# Designing a minibinder for a DUF6155 family protein

The target is a DUF6155 family protein from Paenibacillus.

Target sequence: MLKLSNSTIKKHLKNLTREELEAEILNMTKIYPIIQEHYFSILFPDSEEVLDKYKKIIEKELVHKGEILRYQIMKQAIKDFSNVSTNKGQIAELMIFTVECGVDFTLSYGDIDDEKSGGFGDGMMELYSDYLGYLEEEDPK

Starting binder sequence: MELDREVKVGAKLLTIFALRVLAAGAKDEEKREEYKKEIEEIMKKEFDSAEEIIDAFKSLAKKLEKIPSKKAKKIIKLLDKAIKRLEKLEE

A model of the two together, with the target as the first chain:
């Protein structure tokens, strides 16, 4: 895996004018959706548009039949959103929304801990534990 | 007083999973079916207060202590975390 140091990147950036720096950032927002989503979150921190996109990703994974990978993809979606969003309340909302969807799903389809789910129930319990820990970090009193 | 969404989701999650572990560990079919009926009732339940939930969690944890499984131990630990969170919210 190729890896660039921050000092190497800074040397490149120091050679750019203000106008060139702005153009580079704008081009990145056009190429990389996650960067565009991040700037959207900065500029419109109370908008739920990015949150709603990630909620739909979570809901889509619950439509897939009986796959162990569902939990991993859902967990990755929460991680991705936490890197994009500047709104800590929305990050917490996505976590609890995911647990709620998981509870609703398992209530519809029976055993959470059977062999076919591959520990989906354990995954939901872990996610709820993570959610409680996240809230503790945001409000330590 | 209305309970927060976090509390309602946690109450259903932990109660249902605890009851499923109890059903799996039940010694006979009659007791297993009894726990399954409780799960169906919890699906429809509206918890009235944090005190009701805390009492239910403590009761479930006590029953789970009798089950020699890794899952039961994990649920007991999470029930304890949830109880502490609920007590903190009631301050």
């Amino acid at each position: 895996m190729l890896k660039l140091s921050n000092s190497t990147i800074k040397k490149h950036l120091k050679n750019l004018t203000r106008e060139e720096l702005e153009a580079e950032i704008l081009n990145m927002t056009k190429i990389y959706p996650i960067i565009q989503e991040h700037y959207f979150s900065i500029l419109f921190p109370d908008s739920e548009e990015v949150l709603d996109k990630y909620k739909k990703i979570i809901e889509k994974e619950l439509v897939h039949k009986g796959e162990i990978l569902r939990y991993q993809i859902m967990k990755q979606a929460i991680k991705d959103f936490s890197n994009v969003s500047t709104n800590k309340g929305q990050i917490a909302e996505l976590m609890i929304f995911t647990v709620e969807c998981g509870v609703d799903f398992t209530l519809s389809y029976g055993d959470i801990d059977d062999e076919k789910s591959g520990g989906f129930g354990d995954g939901m319990m872990e996610l709820y534990s993570d959610y409680l820990g996240y809230l503790e970090e945001e409000d330590p009193k | 007083m209305e309970l927060d969404r976090e509390v309602k989701v946690g109450a259903k999650l932990l109660t249902i999973f605890a009851l499923r572990v109890l059903a799996a560990g039940a010694k006979d079919e009659e007791k297993r079916e009894e726990y399954k009926k409780e799960i169906e009732e919890i699906m429809k339940k509206e918890f009235d207060s944090a005190e009701e939930i805390i009492d239910a969690f403590k009761s479930l944890a006590k029953k789970l202590e009798k089950i020699p499984s890794k899952k039961a131990k994990k649920i007991i630990k999470l029930l304890d975390k949830a109880i502490k969170r609920l007590e903190k919210l009631e301050e």

Every structure and every change in binding described here is computed, not measured.

## Polar contacts and the binder's outer surface

Problem 1. How is predicted binding affected by the binder swap R5I?

Solution. Negatively. On binder helix 1, Arg5 forms salt bridges with the target's Glu93 and Glu100, whereas isoleucine finds no lasting partner. Losing a positive charge beside this acidic pair probably explains the drop. The starting design remains the running best.

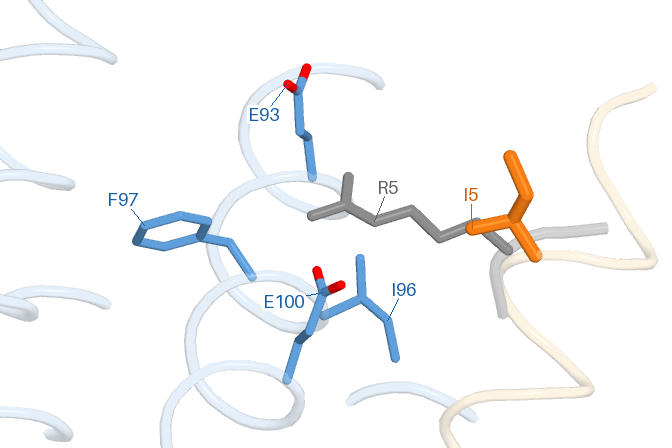
R5I beside target Glu93 and Glu100, with the old side chain gray, the new one orange and target residues blue. Dashes in these pictures mark polar contacts in a single prediction; some don't hold up in repeat predictions, and the text doesn't count them.

Problem 2. Is the K81R variant expected to keep, gain or lose binding?

Solution. It is likely to gain binding. On helix 4, Lys81 hydrogen-bonds to target Ser129. Arginine keeps that bond, adds one to the serine's backbone, rests against target Leu132 and pairs with Glu136. Its broad guanidinium group seems to span partners that lysine cannot. K81R joins the running best.

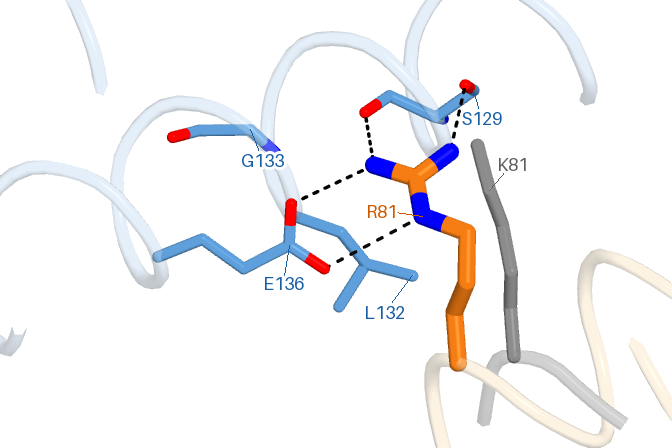
K81R with target Ser129, Leu132 and Glu136.

Problem 3. Would G25E be a step backward for this binder?

Solution. No, in predicted binding it is more like standing still. Neither glycine nor glutamate at this helix 1 position holds a contact with the target, so the added charge apparently has little to act on. The swap is not kept.

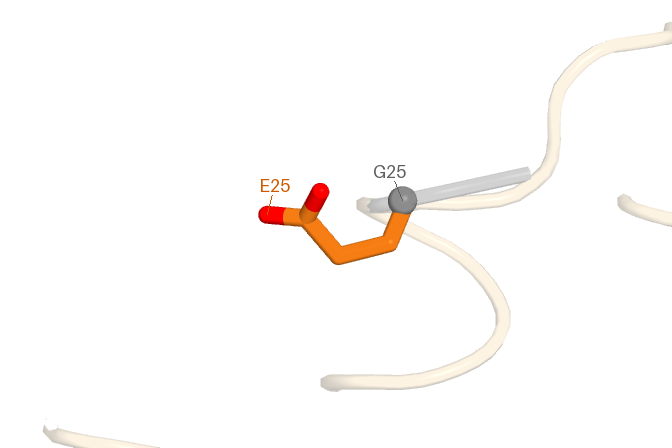
G25E, with no target residue near enough to draw.

Problem 4. Do R5E, M43F and I75G together impair binding?

Solution. Yes, predicted binding is severely impaired, and the running best stands. Beforehand, binder Arg5 pairs with target Glu93 and Glu100, Met43 on helix 2 leans on target Leu107, and Ile75 on helix 4 meets target Met125. The variant cannot be placed reliably. Repulsion from glutamate, crowding by phenylalanine and lost packing at glycine are all plausible, but none is isolated.

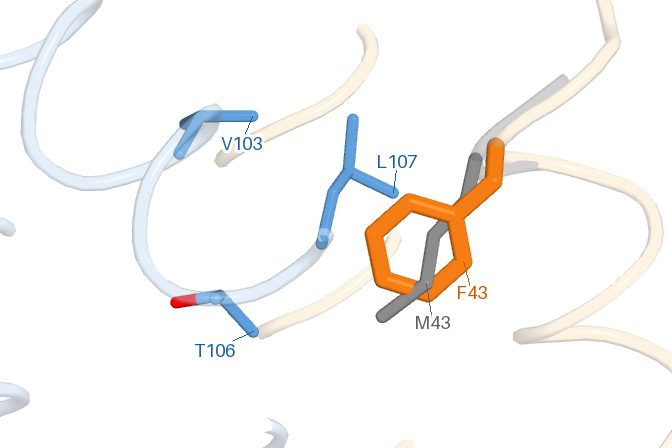
M43F laid onto the earlier design's pose, near target Val103, Thr106 and Leu107.

## The acidic patches

Problem 5. What do V9R, F17L, R20Q and A82Q do to affinity for the target?

Solution. They raise predicted affinity, and all four enter the running best. Binder Val9 lies against target Ile96, Val99 and Glu100; Arg9 instead forms salt bridges with Glu93 and Glu100, which binder Arg5 gives up as the pose shifts.

Further along helix 1, Phe17 touches target Gly121 and Met125, while the smaller Leu17 meets Val103. Binder position 20 trades a salt bridge with target Asp111 for a hydrogen bond to Thr106 and packing against Ile112. On helix 4, Ala82 only grazes target Leu132, but the longer Gln82 settles against it and hydrogen-bonds to Tyr128.

The backbone of binder Gly10 also gains a bond to target Tyr128, and binder Leu13 reaches target Ile96 and Glu100. The whole binder seems better seated, and no single swap can take the credit.

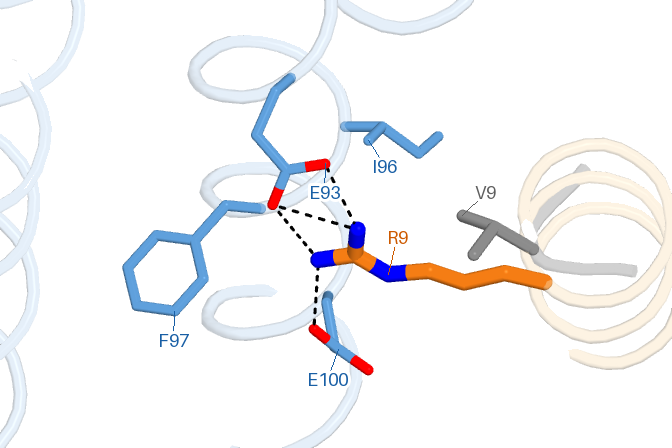
V9R near target Glu93, Ile96 and Glu100, with the old binder laid onto the new pose.

Problem 6. How does R9N affect predicted binding?

Solution. Very negatively. Binder Arg9 bridges target Glu93 and Glu100, and with asparagine there the complex has no dependable arrangement. A short, neutral side chain presumably lacks both the reach and the charge for this site. Arg9 stays.

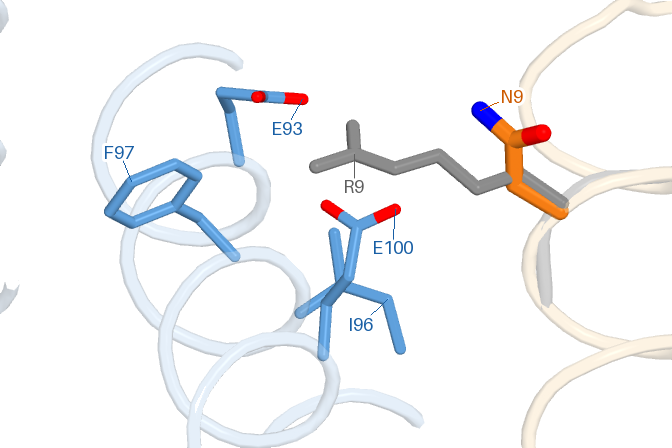
R9N laid onto the earlier design's pose, beside target Glu93 and Glu100.

Problem 7. Should we expect a variant with V7E, M43R and K74R to keep, gain or lose binding?

Solution. It is predicted to gain binding, and it becomes the running best. Binder position 7 has no stable contact before or after, and Arg43 rests on target Leu107 as methionine does. On helix 4, Arg74 retains lysine's salt bridge with target Asp122 and adds packing against Asp122 and Met125. Binder Arg85 and Leu89 also settle against target Asp139, with Leu89 reaching Pro140. Closer packing along helix 4 may explain the gain, though the swaps are not tested separately.

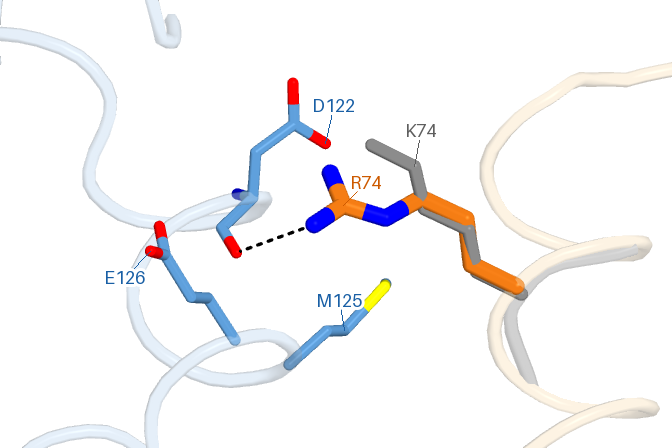
K74R with target Asp122, Met125 and Glu126.

## The hydrophobic centre

Problem 8. Would combining E7Q, L14E, I16H and R81S be a step backward?

Solution. Yes, modelled binding worsens greatly, and none is kept. Binder position 7 stays out of contact. His16 touches target Val103 as isoleucine does, and Glu14 keeps leucine's contact with target Tyr128 while adding a hydrogen bond. Ser81, however, loses all of arginine's links to target Ser129, Leu132 and Glu136.

The binder shifts, parting its Gly10 from target Tyr128 and its Leu78 from target Met125 and Ser129. New contacts, including a salt bridge from binder Arg43 to target Asp104, do not compensate. Both the lost arginine network and the polar groups at hydrophobic positions may contribute.

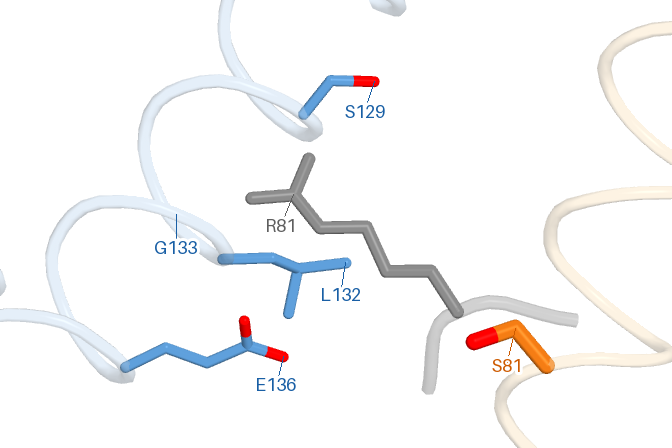
R81S with target Ser129, Leu132 and Glu136.

Problem 9. Does the combination of L17A, A24M and L89M impair binding?

Solution. Yes, computed binding is impaired. Shortening binder Leu17 to alanine exchanges contact with target Val103 for contact with Phe120. Binder position 24 makes no lasting contact in either form. Near the end of helix 4, Leu89 lies against target Asp139 and Pro140, whereas methionine only brushes Asp139. Poorer packing at either leucine site could be responsible. The running best is unchanged.

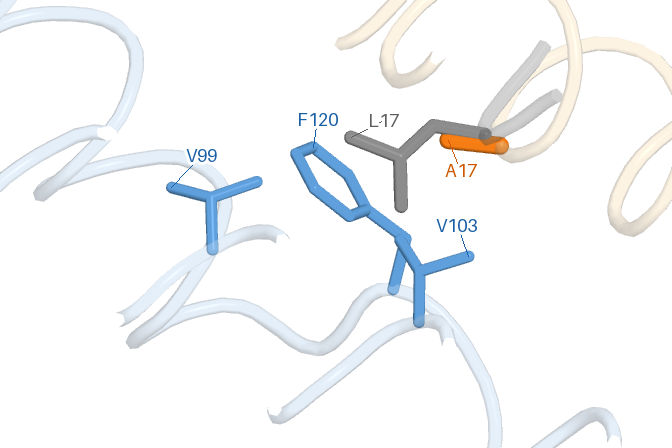
L17A among target Val99, Val103 and Phe120.

Problem 10. What happens to affinity with A11M, L14Y and L17Q?

Solution. Predicted affinity falls sharply, and the swaps are dropped. In the running best, binder Ala11 skims target Tyr128, Leu14 presses against that ring, and Leu17 meets target Val103. The variant yields no trustworthy structure of the complex. Larger side chains may crowd the tyrosine, and polar glutamine may suit the valine poorly.

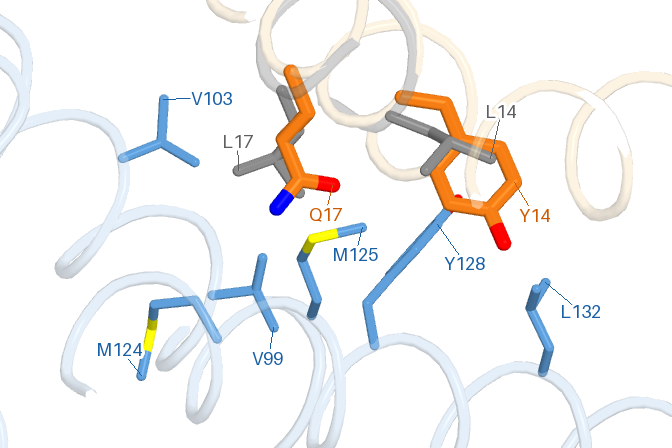
L17Q and L14Y near target Val103, Met125 and Tyr128.

Problem 11. How is predicted binding affected by L14Y alone?

Solution. Very negatively, so Leu14 stays. Binder Tyr14 still touches target Tyr128, but binder Ile39 loses target Leu107 and binder Leu78 loses Tyr128. The larger, rigid ring may disturb packing across the neighbouring helices. This swap could be enough to explain the previous trial, although that does not show its companions there to be harmless.

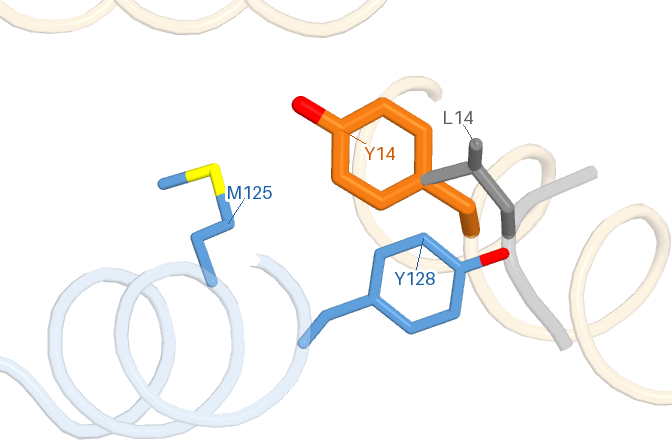
L14Y beside target Met125 and Tyr128.

Problem 12. Is a variant carrying L13R, I16L, R81M and R85Y likely to keep, gain or lose binding?

Solution. A large loss is predicted, and the running best stands. Binder Leu13 nestles among target Ile96, Val99, Glu100 and Val103, and binder Ile16 also meets Val103. On helix 4, Arg81 and Arg85 form salt bridges with target Glu136 and Asp139, respectively. The variant's placement is too uncertain to give new contacts. Putting a charge into a largely hydrophobic patch while removing these salt bridges is a plausible cause.

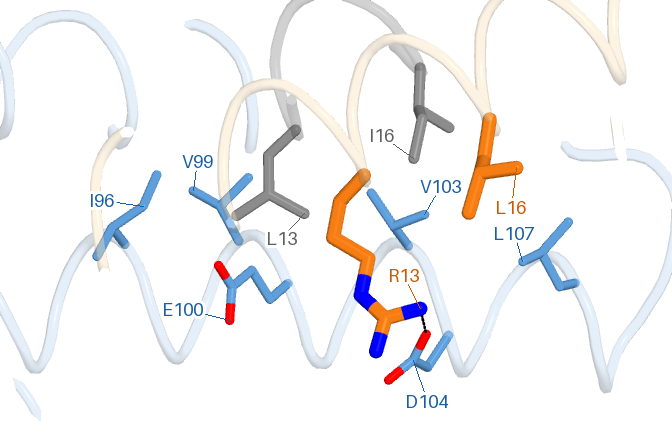
L13R and I16L with target Ile96, Val99, Glu100 and Val103.

## The charged rim and neighbouring packing

Problem 13. Would E6K set this binder back?

Solution. No, predicted binding stays about level. Binder Glu6 sits near the like charge of target Glu93, and its backbone hydrogen-bonds to Tyr131. Lysine removes the repulsion but loses the bond, only lightly touching target Tyr131 and Leu135. The effects may cancel. The running best keeps Glu6.

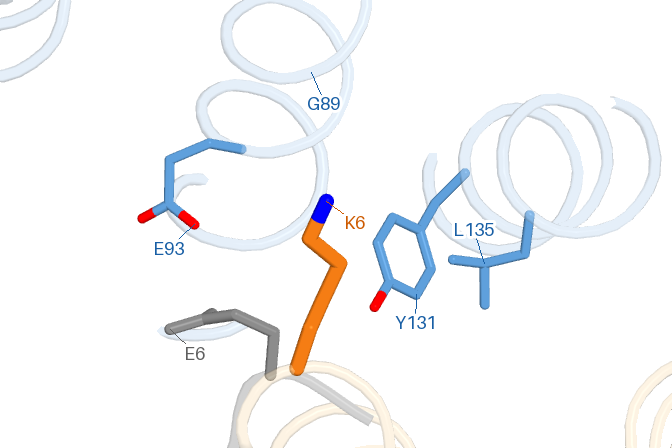
E6K near target Glu93, Tyr131 and Leu135.

Problem 14. Does R9Y impair binding to the target?

Solution. Yes, binding is predicted to weaken. Binder Tyr9 lies against target Glu100 and hydrogen-bonds to it, but arginine's salt bridges to Glu93 and Glu100 are gone. Binder Glu6 sheds its unfavourable charge contact, bonds to the backbone of target Glu93 and touches Ile96. These gains apparently cannot replace a positive charge between the acids, so Arg9 stays.

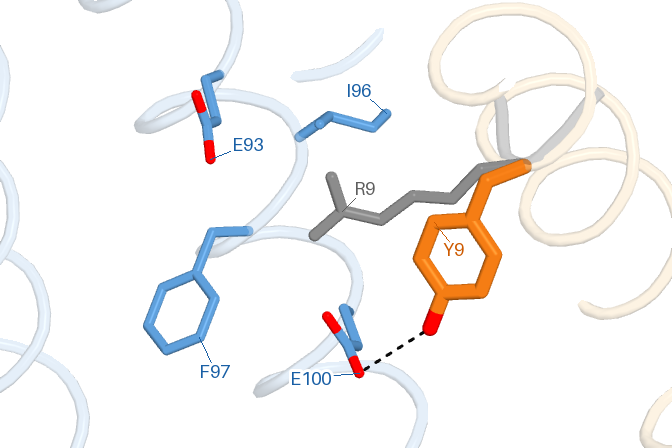
R9Y with target Glu93, Ile96 and Glu100.

Problem 15. What do R9E, L14M, R81V and Q82P do to affinity?

Solution. They lower predicted affinity greatly and are not kept. Binder Glu9 touches target Ile96 but cannot pair with the nearby acids. Val81 retains only target Leu132 from arginine's network. Met14 still meets target Tyr128 and Pro82 still meets Leu132, though proline may strain helix 4.

Binder Arg85 gains a salt bridge with target Glu136, while binder Gly10, Leu13 and Ile39 lose target Tyr128, Ile96 and Leu107, respectively. Removing both arginines probably matters, but their share is unknown.

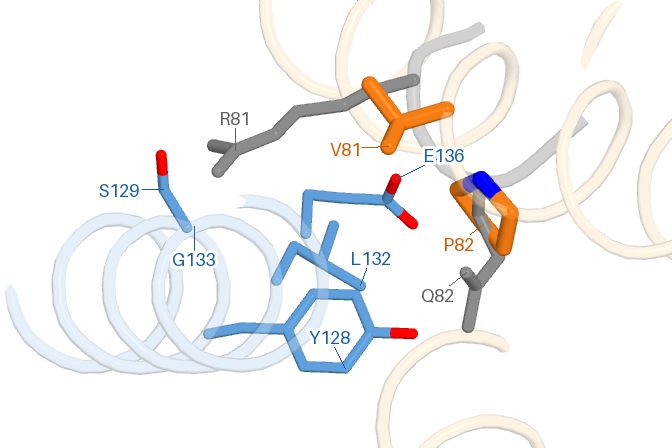
R81V and Q82P with target Tyr128, Ser129, Leu132 and Glu136.

Problem 16. How does predicted binding respond to E6D, A11G and L17Y?

Solution. Negatively, leaving the running best in place. Binder Asp6 remains near target Glu93 and loses the backbone bond to Tyr131, while Gly11 gives up alanine's faint contact with target Tyr128. Tyr17 keeps target Val103 and adds Met125, and binder Lys71 gains a salt bridge with target Asp111. However, binder Arg85 and Leu89 lose their packing at the target's Asp139–Pro140 loop. That loss, or glycine loosening helix 1, may outweigh the additions.

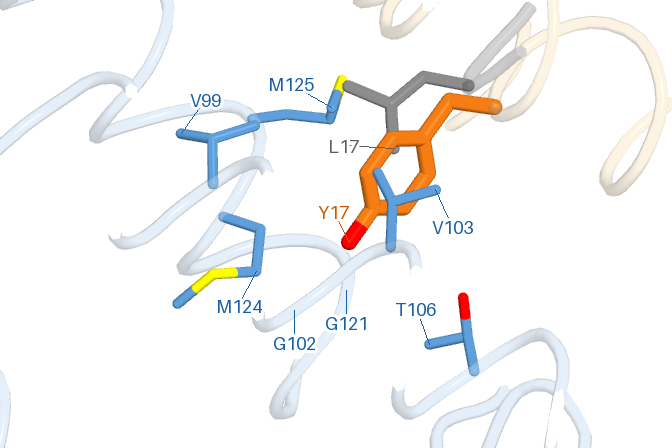
L17Y among target Val103, Thr106, Met124 and Met125.

Problem 17. With G10A, L13K, L17V and K71Y, is the binder expected to keep, gain or lose binding?

Solution. It is expected to lose binding heavily, and the swaps are discarded. In the running best, the backbone of Gly10 bonds to target Tyr128, while Leu13 and Leu17 cover the patch around target Val103. On helix 4, Lys71 bridges target Asp114 and Asp122 and rests on Met125. No reliable arrangement emerges for the variant. Crowding at position 10, a buried charge at 13, shorter reach at 17 and lost salt bridges at 71 are all possible causes.

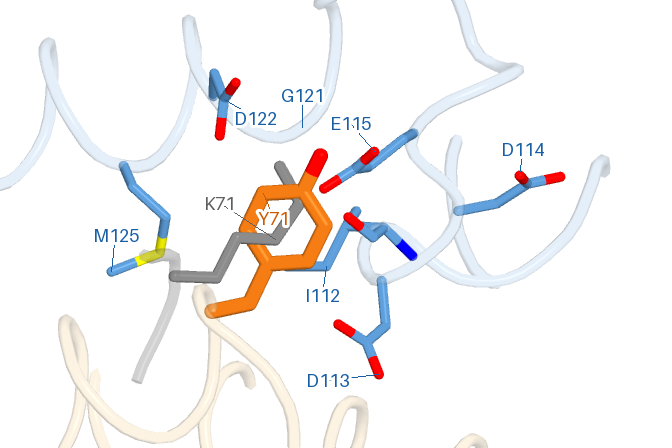
K71Y near target Asp114, Asp122 and Met125.

## The whole interface

The overall best comes from trial 7 and is predicted to bind far better than the start, with a confidently modelled interface. It carries V7E, V9R, F17L, R20Q, M43R, K74R, K81R and A82Q.

Final binder sequence: MELDREEKRGAKLLTILALQVLAAGAKDEEKREEYKKEIEEIRKKEFDSAEEIIDAFKSLAKKLEKIPSKKAKRIIKLLDRQIKRLEKLEE

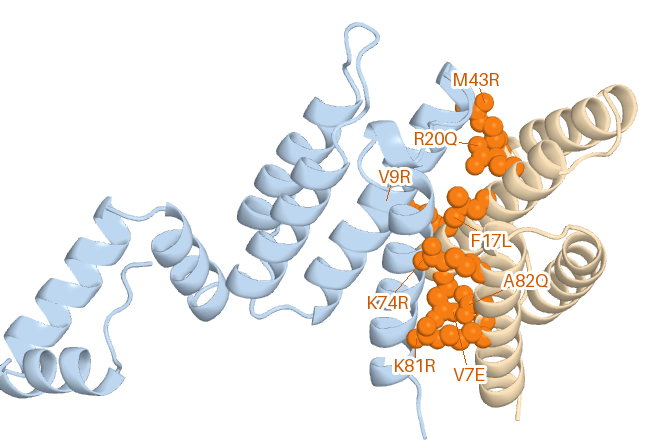
The final complex, with the target pale blue, the binder pale orange and side chains that differ from the start as orange spheres.

The predictions favor long, positive side chains facing the target's acids. Single swaps give the clearest support for binder Arg9, between target Glu93 and Glu100, and binder Arg81, spanning target Ser129, Leu132 and Glu136. Binder Lys71, Arg74 and Arg85 follow the same pattern, though they are varied only in combinations.

In the centre, the predictions favor aliphatic side chains: binder Leu13, Ile16 and Leu17 around target Val103, and binder Leu14, Ile75 and Leu78 along target Met125 and Tyr128. The best design also has tiny Gly10 against target Tyr128, polar Gln20 at target Thr106, Gln82 on target Leu132 and Leu89 at the target's Asp139–Pro140 loop, although their individual worth is untested.

The predictions argue against removing the arginines at binder positions 9 and 81, placing tyrosine at 14 and, less directly, putting a charge at 13. They favor keeping helices 1 and 4 seated together over gaining a local contact at the expense of packing elsewhere.